A minibinder for a UspA domain

Our target is a UspA domain-containing protein from Pseudomonadota, a member of the universal stress protein family. The sequence shown may be just one domain of it.

Target sequence: MYRRILVPTDGSPLSEAAVDAAIDFAQVRGSEIVALGVAVPEPSFQSLEGAMAYDPGLQVDVLLDHAQKHVDAIAARAQKAGLPCTPVTYSALDAAEAIVETARQHHCDLIIMGSHGRRGLSRLLAGSVTQAVLAHAPAPVMVLRPAAHEEGS

Starting binder, 68 residues: SKDKLILNVPFYSKKLNKNVIYAVSVNKLSIEKMLEVVRFYIEDDEEQFDEVRSFLELLKEYIKLKKQ

Folding the sequences together gives this model.
Amino acid sequence: MYRRILVPTDGSPLSEAAVDAAIDFAQVRGSEIVALGVAVPEPSFQSLEGAMAYDPGLQVDVLLDHAQKHVDAIAARAQKAGLPCTPVTYSALDAAEAIVETARQHHCDLIIMGSHGRRGLSRLLAGSVTQAVLAHAPAPVMVLRPAAHEEGS
Amino acid sequence: SKDKLILNVPFYSKKLNKNVIYAVSVNKLSIEKMLEVVRFYIEDDEEQFDEVRSFLELLKEYIKLKKQ
Repeated sequence: MYRRILVPTDGSPLSEAAVDAAIDFAQVRGSEIVALGVAVPEPSFQSLEGAMAYDPGLQVDVLLDHAQKHVDAIAARAQKAGLPCTPVTYSALDAAEAIVETARQHHCDLIIMGSHGRRGLSRLLAGSVTQAVLAHAPAPVMVLRPAAHEEGS
Repeated sequence: SKDKLILNVPFYSKKLNKNVIYAVSVNKLSIEKMLEVVRFYIEDDEEQFDEVRSFLELLKEYIKLKKQ
């Protein structure tokens, strides 16, 4: 029986689909949800927040705030579905490590995630985070992929 | 070591309208637990369920032989 399902989220459409899948399964099985938002600092000027790249502490605070909003939204959805949900935010240089460690600490026995995150516009392969999670996860991983006609086989 | 091989089991979910991969380390494989997830997401598609189940049973025997 799956007791605790870990759902990492970065707000991408694929991670939102993973959240939906997890809530649906948890409602039937009576599972708890652990929603994880990871703040991964990086030097980037793709947004106005990128102009603050010389203050890593400020960047982490902004990213943690975004992660918190994502997991709070998931917790609200889980509450409406009558499910226990533990929102978790985590600042790390390695998102896969954060996912694997959270699964261990919270005794999750299933991980549901997308094949790639916000920057994963490629339709070809799982992202580097997903591949690392698959290699080290303490529990089975269910990976949602884009529609089949986009995969090329 | 080769004991850390990852099993990837693909299936299509009409429920999610997506292709799904259920992945687990060979050392931690439980066919019963995997089929519970597969059944939920493929629902009443018995043909696909039987295909996945048969594949997993064959793979389990293969893995058992390789671990000797």

The site centers on a target strand running from V141 to R145. Nearby lie a helical surface bearing A21, D24, F25, V28 and R29, and Y2 at the start of the chain. The binder lays its second strand along the target's strand and rests its first helix against that helical surface.

All structures and binding effects here are computed, and none is measured. Each candidate makes replacements in the running best binder and is compared with it.

Candidate 1. We begin with I21W+Y41W. Binder I21 pairs its backbone with target V143 and lies against R145. Binder Y41 touches target A21, F25 and M142, and hydrogen-bonds to the A21 backbone. The result is a predicted loss, and the starting design stays. The variant has no reliable pose from which to read contacts. Tryptophan may be too bulky at one position or both.

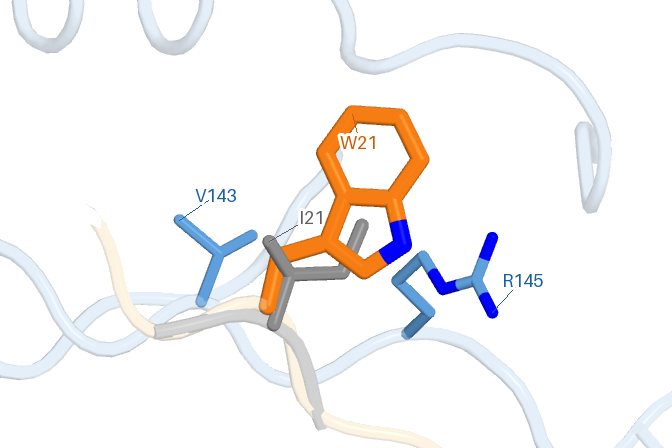
I21W beside target V143 and R145, with the old side chain gray, the new one orange and target residues blue. Here and below, any dashes link polar atoms that lie close in one sampled model; the text counts only contacts that most of the models share.

Candidate 2. Next comes K15Y+A23S. Binder K15, in a loop, only grazes target D24, while A23 touches target L134 and pairs its backbone with V141. Computed binding goes down, and the binder's placement becomes uncertain. Serine can make the same backbone bonds, but its hydroxyl may be unwelcome beside a leucine. The new tyrosine could also be responsible.

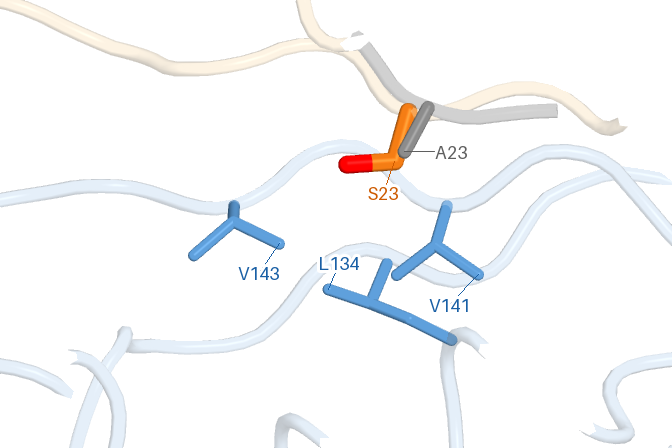
A23S, overlaid on the earlier pose, with target L134, V141 and V143.

Candidate 3. I21E+A23S changes the binder residues lying against target R145 and L134, both of which pair with the target's strand. It scores below the running best, with no dependable pose. Two losses now share A23S, which casts suspicion on serine, though it has never been tried alone.

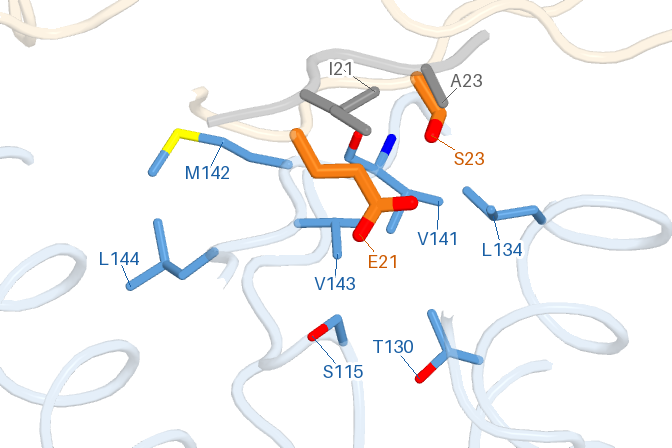
I21E+A23S, overlaid on the earlier pose, with target L134 and the V141 to L144 stretch.

Candidate 4. Now take I6V+E36L. I6, on the binder's first strand, touches target L134 and A135. E36, on its helix, meets target Y2 and forms a salt bridge with R29. The pair is predicted to impair binding, and no trustworthy arrangement emerges. Valine has less reach than isoleucine, and leucine cannot form a salt bridge, so either could contribute.

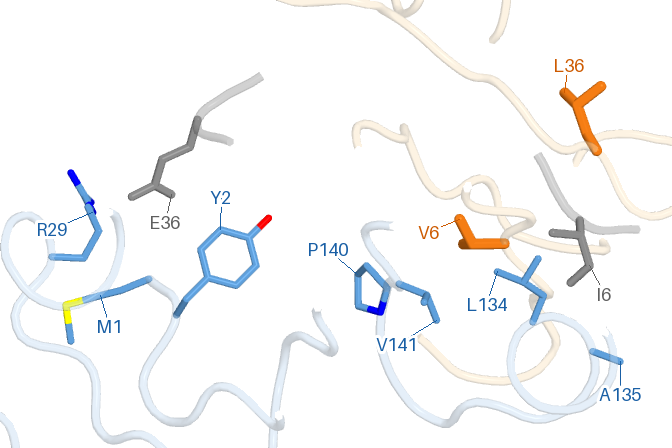
I6V+E36L, overlaid on the earlier pose, with target Y2, R29, L134 and A135.

Candidate 5. V37L+Y41F alters neighboring turns of the binder's helix. V37 rests on target Y2 and F25, and Y41 sits against target A21, F25 and M142, bonding to the A21 backbone. We get a large predicted gain, and this becomes the running best. L37 keeps the old contacts and also reaches target L110 and M142. F41 gives up the hydrogen bond but retains its packing. Together they probably fill this hydrophobic patch better, although we cannot divide the credit.

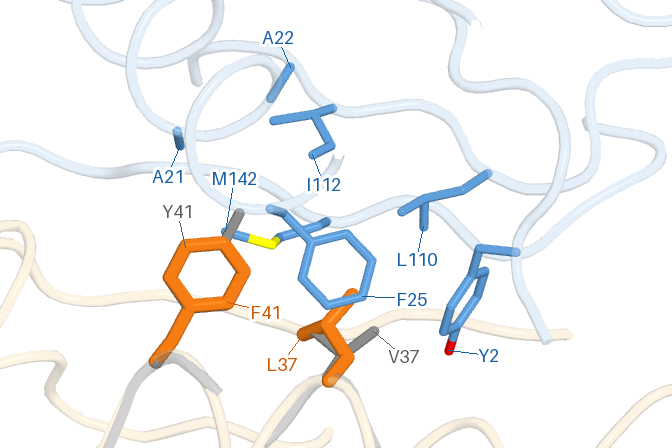
V37L+Y41F among target Y2, A21, F25, L110 and M142.

Candidate 6. From that design we try L16I+F41M. Binder L16 nestles against target A21 and L144, and F41 covers target A21, F25 and M142. Computed binding goes down sharply, and the pose is no longer reliable. Both replacements are hydrophobic, so shape may be the issue: isoleucine branches closer to the backbone, and methionine lacks a flat, rigid ring.

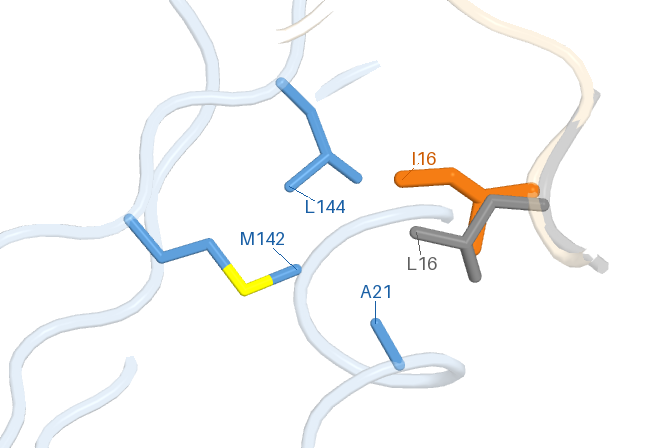
L16I, overlaid on the earlier pose, with target A21, M142 and L144.

Candidate 7. In K18Q+F40E, the outgoing binder lysine touches target L14 and L144 and forms a salt bridge with E150. Binder F40 lies across target D24, F25 and V28. This scores far below the running best, without a credible placement. Glutamate would bring a negative charge close to D24 and remove a ring from a largely nonpolar surface. Losing the lysine's charge may add to the cost.

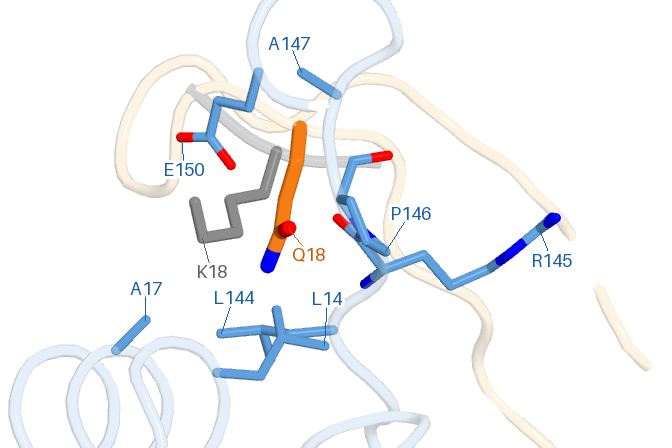
K18Q, overlaid on the earlier pose, with target L14, L144 and E150.

Candidate 8. N17V+V24K works on the binder's second strand. N17 only brushes target A147 and E150, while V24 sits on target P140. There is a large predicted loss, and the complex cannot be placed with confidence. A long, charged lysine may be a poor substitute for valine against proline. N17 could also matter to the binder's own fold.

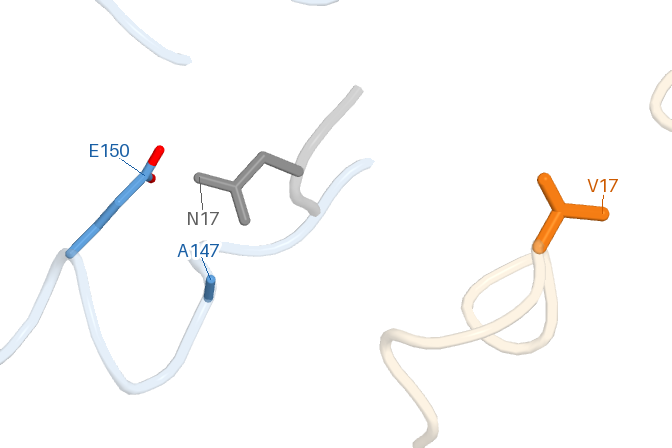
N17V, overlaid on the earlier pose, with target A147 and E150.

Candidate 9. Consider V20I+I21E. Binder V20 touches target M142, and I21 lies along R145 while pairing with V143. This is predicted to improve binding, and it becomes the running best, carrying L37 and F41 with it. I20 still meets M142. E21 preserves the old contacts and adds a salt bridge to R145, a plausible source of the gain, though I20 may help. I21E also appeared in candidate 3, with a different partner and before the helix changed, so a losing pair need not condemn both members.

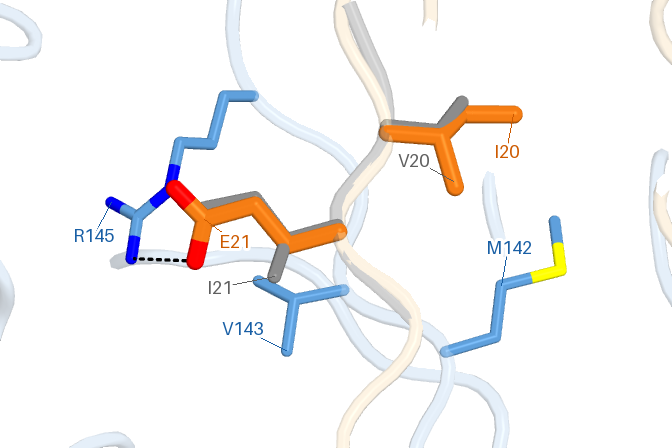
V20I+I21E against target M142, V143 and R145.

Candidate 10. With N17L+K18V, we replace a binder asparagine that skims target A147 and a lysine that leans on target L14. The candidate falls far below the running best and yields no dependable pose. These sparse contacts do not explain so large an effect. Both positions have now lost in two pairings, so their original polar side chains may support the binder's local structure.

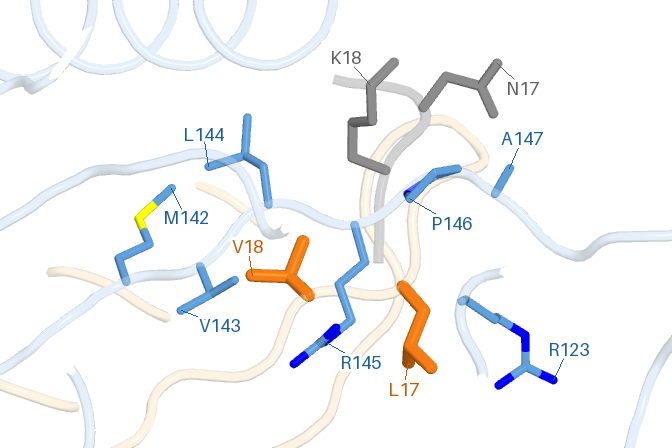
N17L+K18V, overlaid on the earlier pose, with target L144 through A147.

Candidate 11. K15N+L37V changes the binder lysine at the fringe of target D24 and restores the original valine at 37. The outgoing leucine contacts target Y2, F25, L110 and M142. Computed binding drops steeply, and the placement is uncertain. Valine did not reach L110 or M142 in the starting design, so lost packing is a reasonable guess, with K15N a possible contributor.

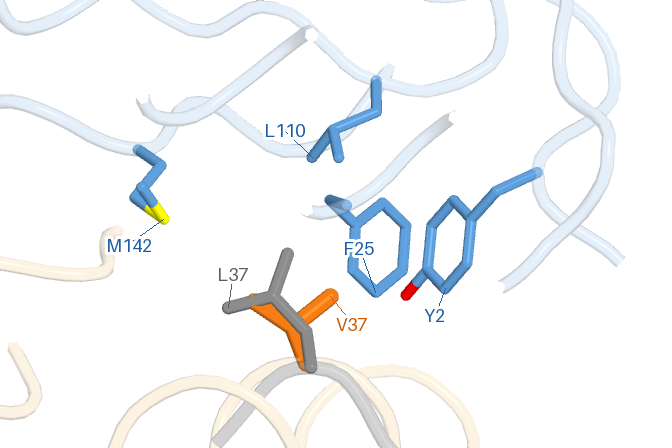
L37V with target Y2, F25, L110 and M142.

Candidate 12. E21A+L37I replaces the binder glutamate bridging to target R145 and the leucine set among target Y2, F25, L110 and M142. The predicted loss is large, with no reliable pose to inspect. Alanine cannot make the salt bridge. Isoleucine matches leucine in size, but its branching may fit the pocket or the helix less well.

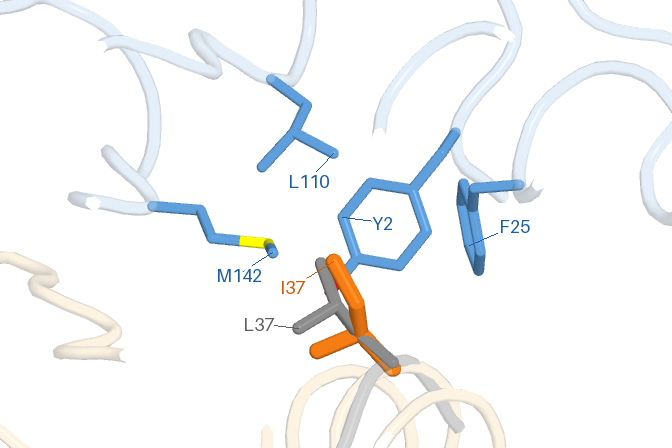
L37I with target Y2, F25, L110 and M142.

Candidate 13. Here is N19Y+L37M. Binder N19 pairs its backbone with target R145 and also hydrogen-bonds to the P146 backbone. L37 occupies the pocket by target F25. The pair is predicted to impair binding. Y19 keeps the backbone pairing and touches A147, but the bond to P146 is gone. M37 meets the same residues as leucine. The missing bond may explain the loss, as may methionine's greater flexibility.

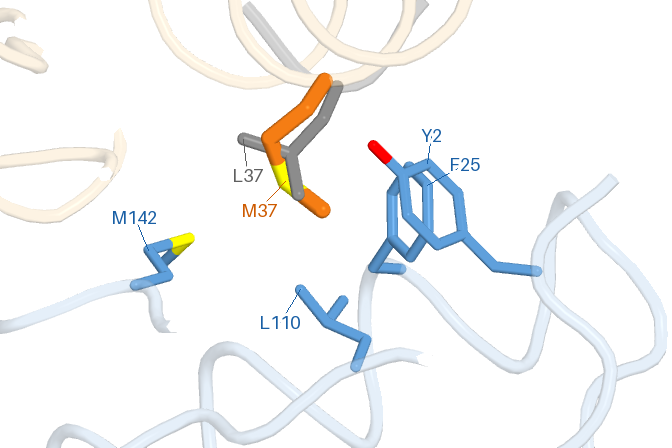
L37M with target Y2, F25, L110 and M142.

Candidate 14. We turn to Y22I+A23F. Binder Y22 hydrogen-bonds to target Y2 and rests on P140. A23 now contributes only its backbone pairing with target V141. Computed binding is essentially unchanged, and we keep the running best. I22 trades the tyrosine's contacts for M142, while F23 keeps the pairing and reaches L134 and V143. New packing may offset what is lost, or both replacements may be nearly neutral.

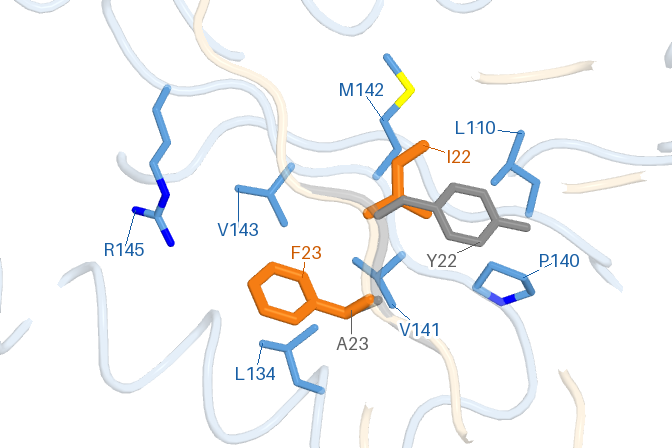
Y22I+A23F with target L134, P140, V141, M142 and V143.

Candidate 15. N19Q+E36K lengthens the binder residue bonded to the backbones of target R145 and P146, and reverses the charge of the one bridging to target R29. It scores below the running best. Q19 retains the pairing with R145 but, like tyrosine, misses P146. K36 puts a positive charge close to R29. Repulsion and the lost hydrogen bond are both plausible causes.

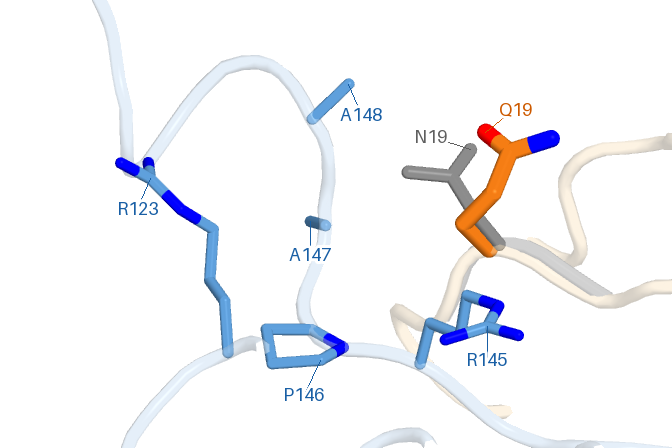
N19Q with target R145, P146 and A147.

Candidate 16. A23F+L37F replaces the binder alanine paired with target V141 and the leucine touching target Y2, F25, L110 and M142. Computed binding goes down by a wide margin. F23 again reaches L134 and V143, and F37 meets the same residues as leucine, so the contacts alone give no explanation. Since A23F was tolerated alongside Y22I, suspicion falls on F37, whose ring may crowd the pocket.

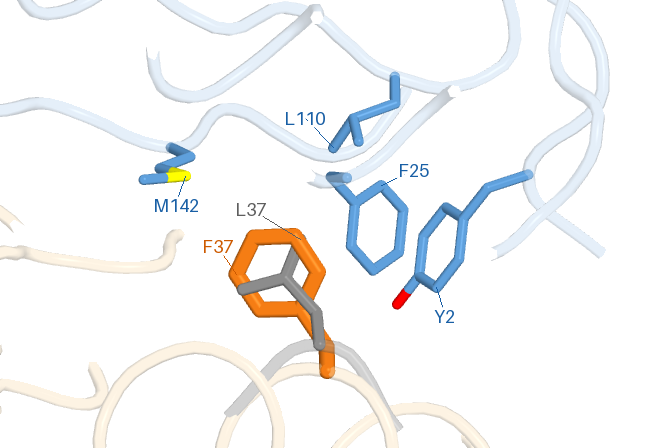
L37F with target Y2, F25, L110 and M142.

The overall best is candidate 9, which carries V20I+I21E+V37L+Y41F. It scores far above the starting design, and its interface is predicted with confidence.

Final binder: SKDKLILNVPFYSKKLNKNIEYAVSVNKLSIEKMLELVRFFIEDDEEQFDEVRSFLELLKEYIKLKKQ

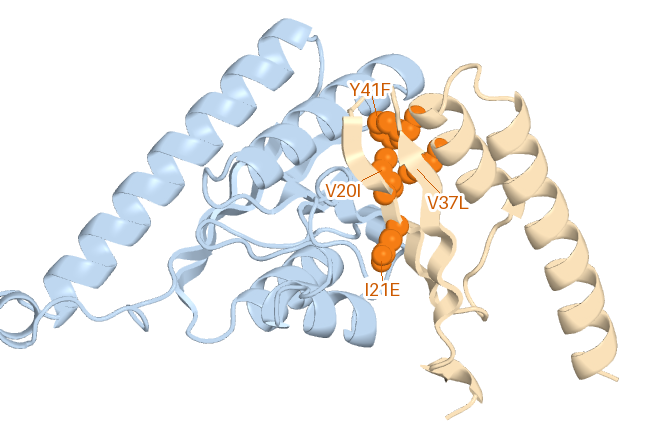
The whole final complex, with the target pale blue, the binder pale orange and side chains that differ from the start as orange spheres.

So what does this target want? Because replacements always came in pairs, preferences at single positions remain inferences. The predictions favor a binder strand whose positions 19, 21 and 23 pair with target R145, V143 and V141. Along it, they favor asparagine at 19 to reach the P146 backbone, glutamate at 21 facing R145, and nonpolar side chains at 20 and 24 against M142 and P140. Positions 22 and 23 appear to allow some hydrophobic variation.

On the binder's helix, the predictions favor leucine at 37, phenylalanines at 40 and 41 around target F25, and glutamate at 36 opposite R29. Position 37 looks selective for shape, since candidates with valine, isoleucine, methionine or phenylalanine all score below their leucine counterparts. Elsewhere in the binder, L16 is worth keeping against target A21 and L144, along with the polar residues at 15, 17 and 18.

The predictions argue against charge at the binder's nonpolar positions 24 and 40, serine at 23, tryptophans at 21 and 41 together, and giving up the acidic partners of the target's R29 and R145.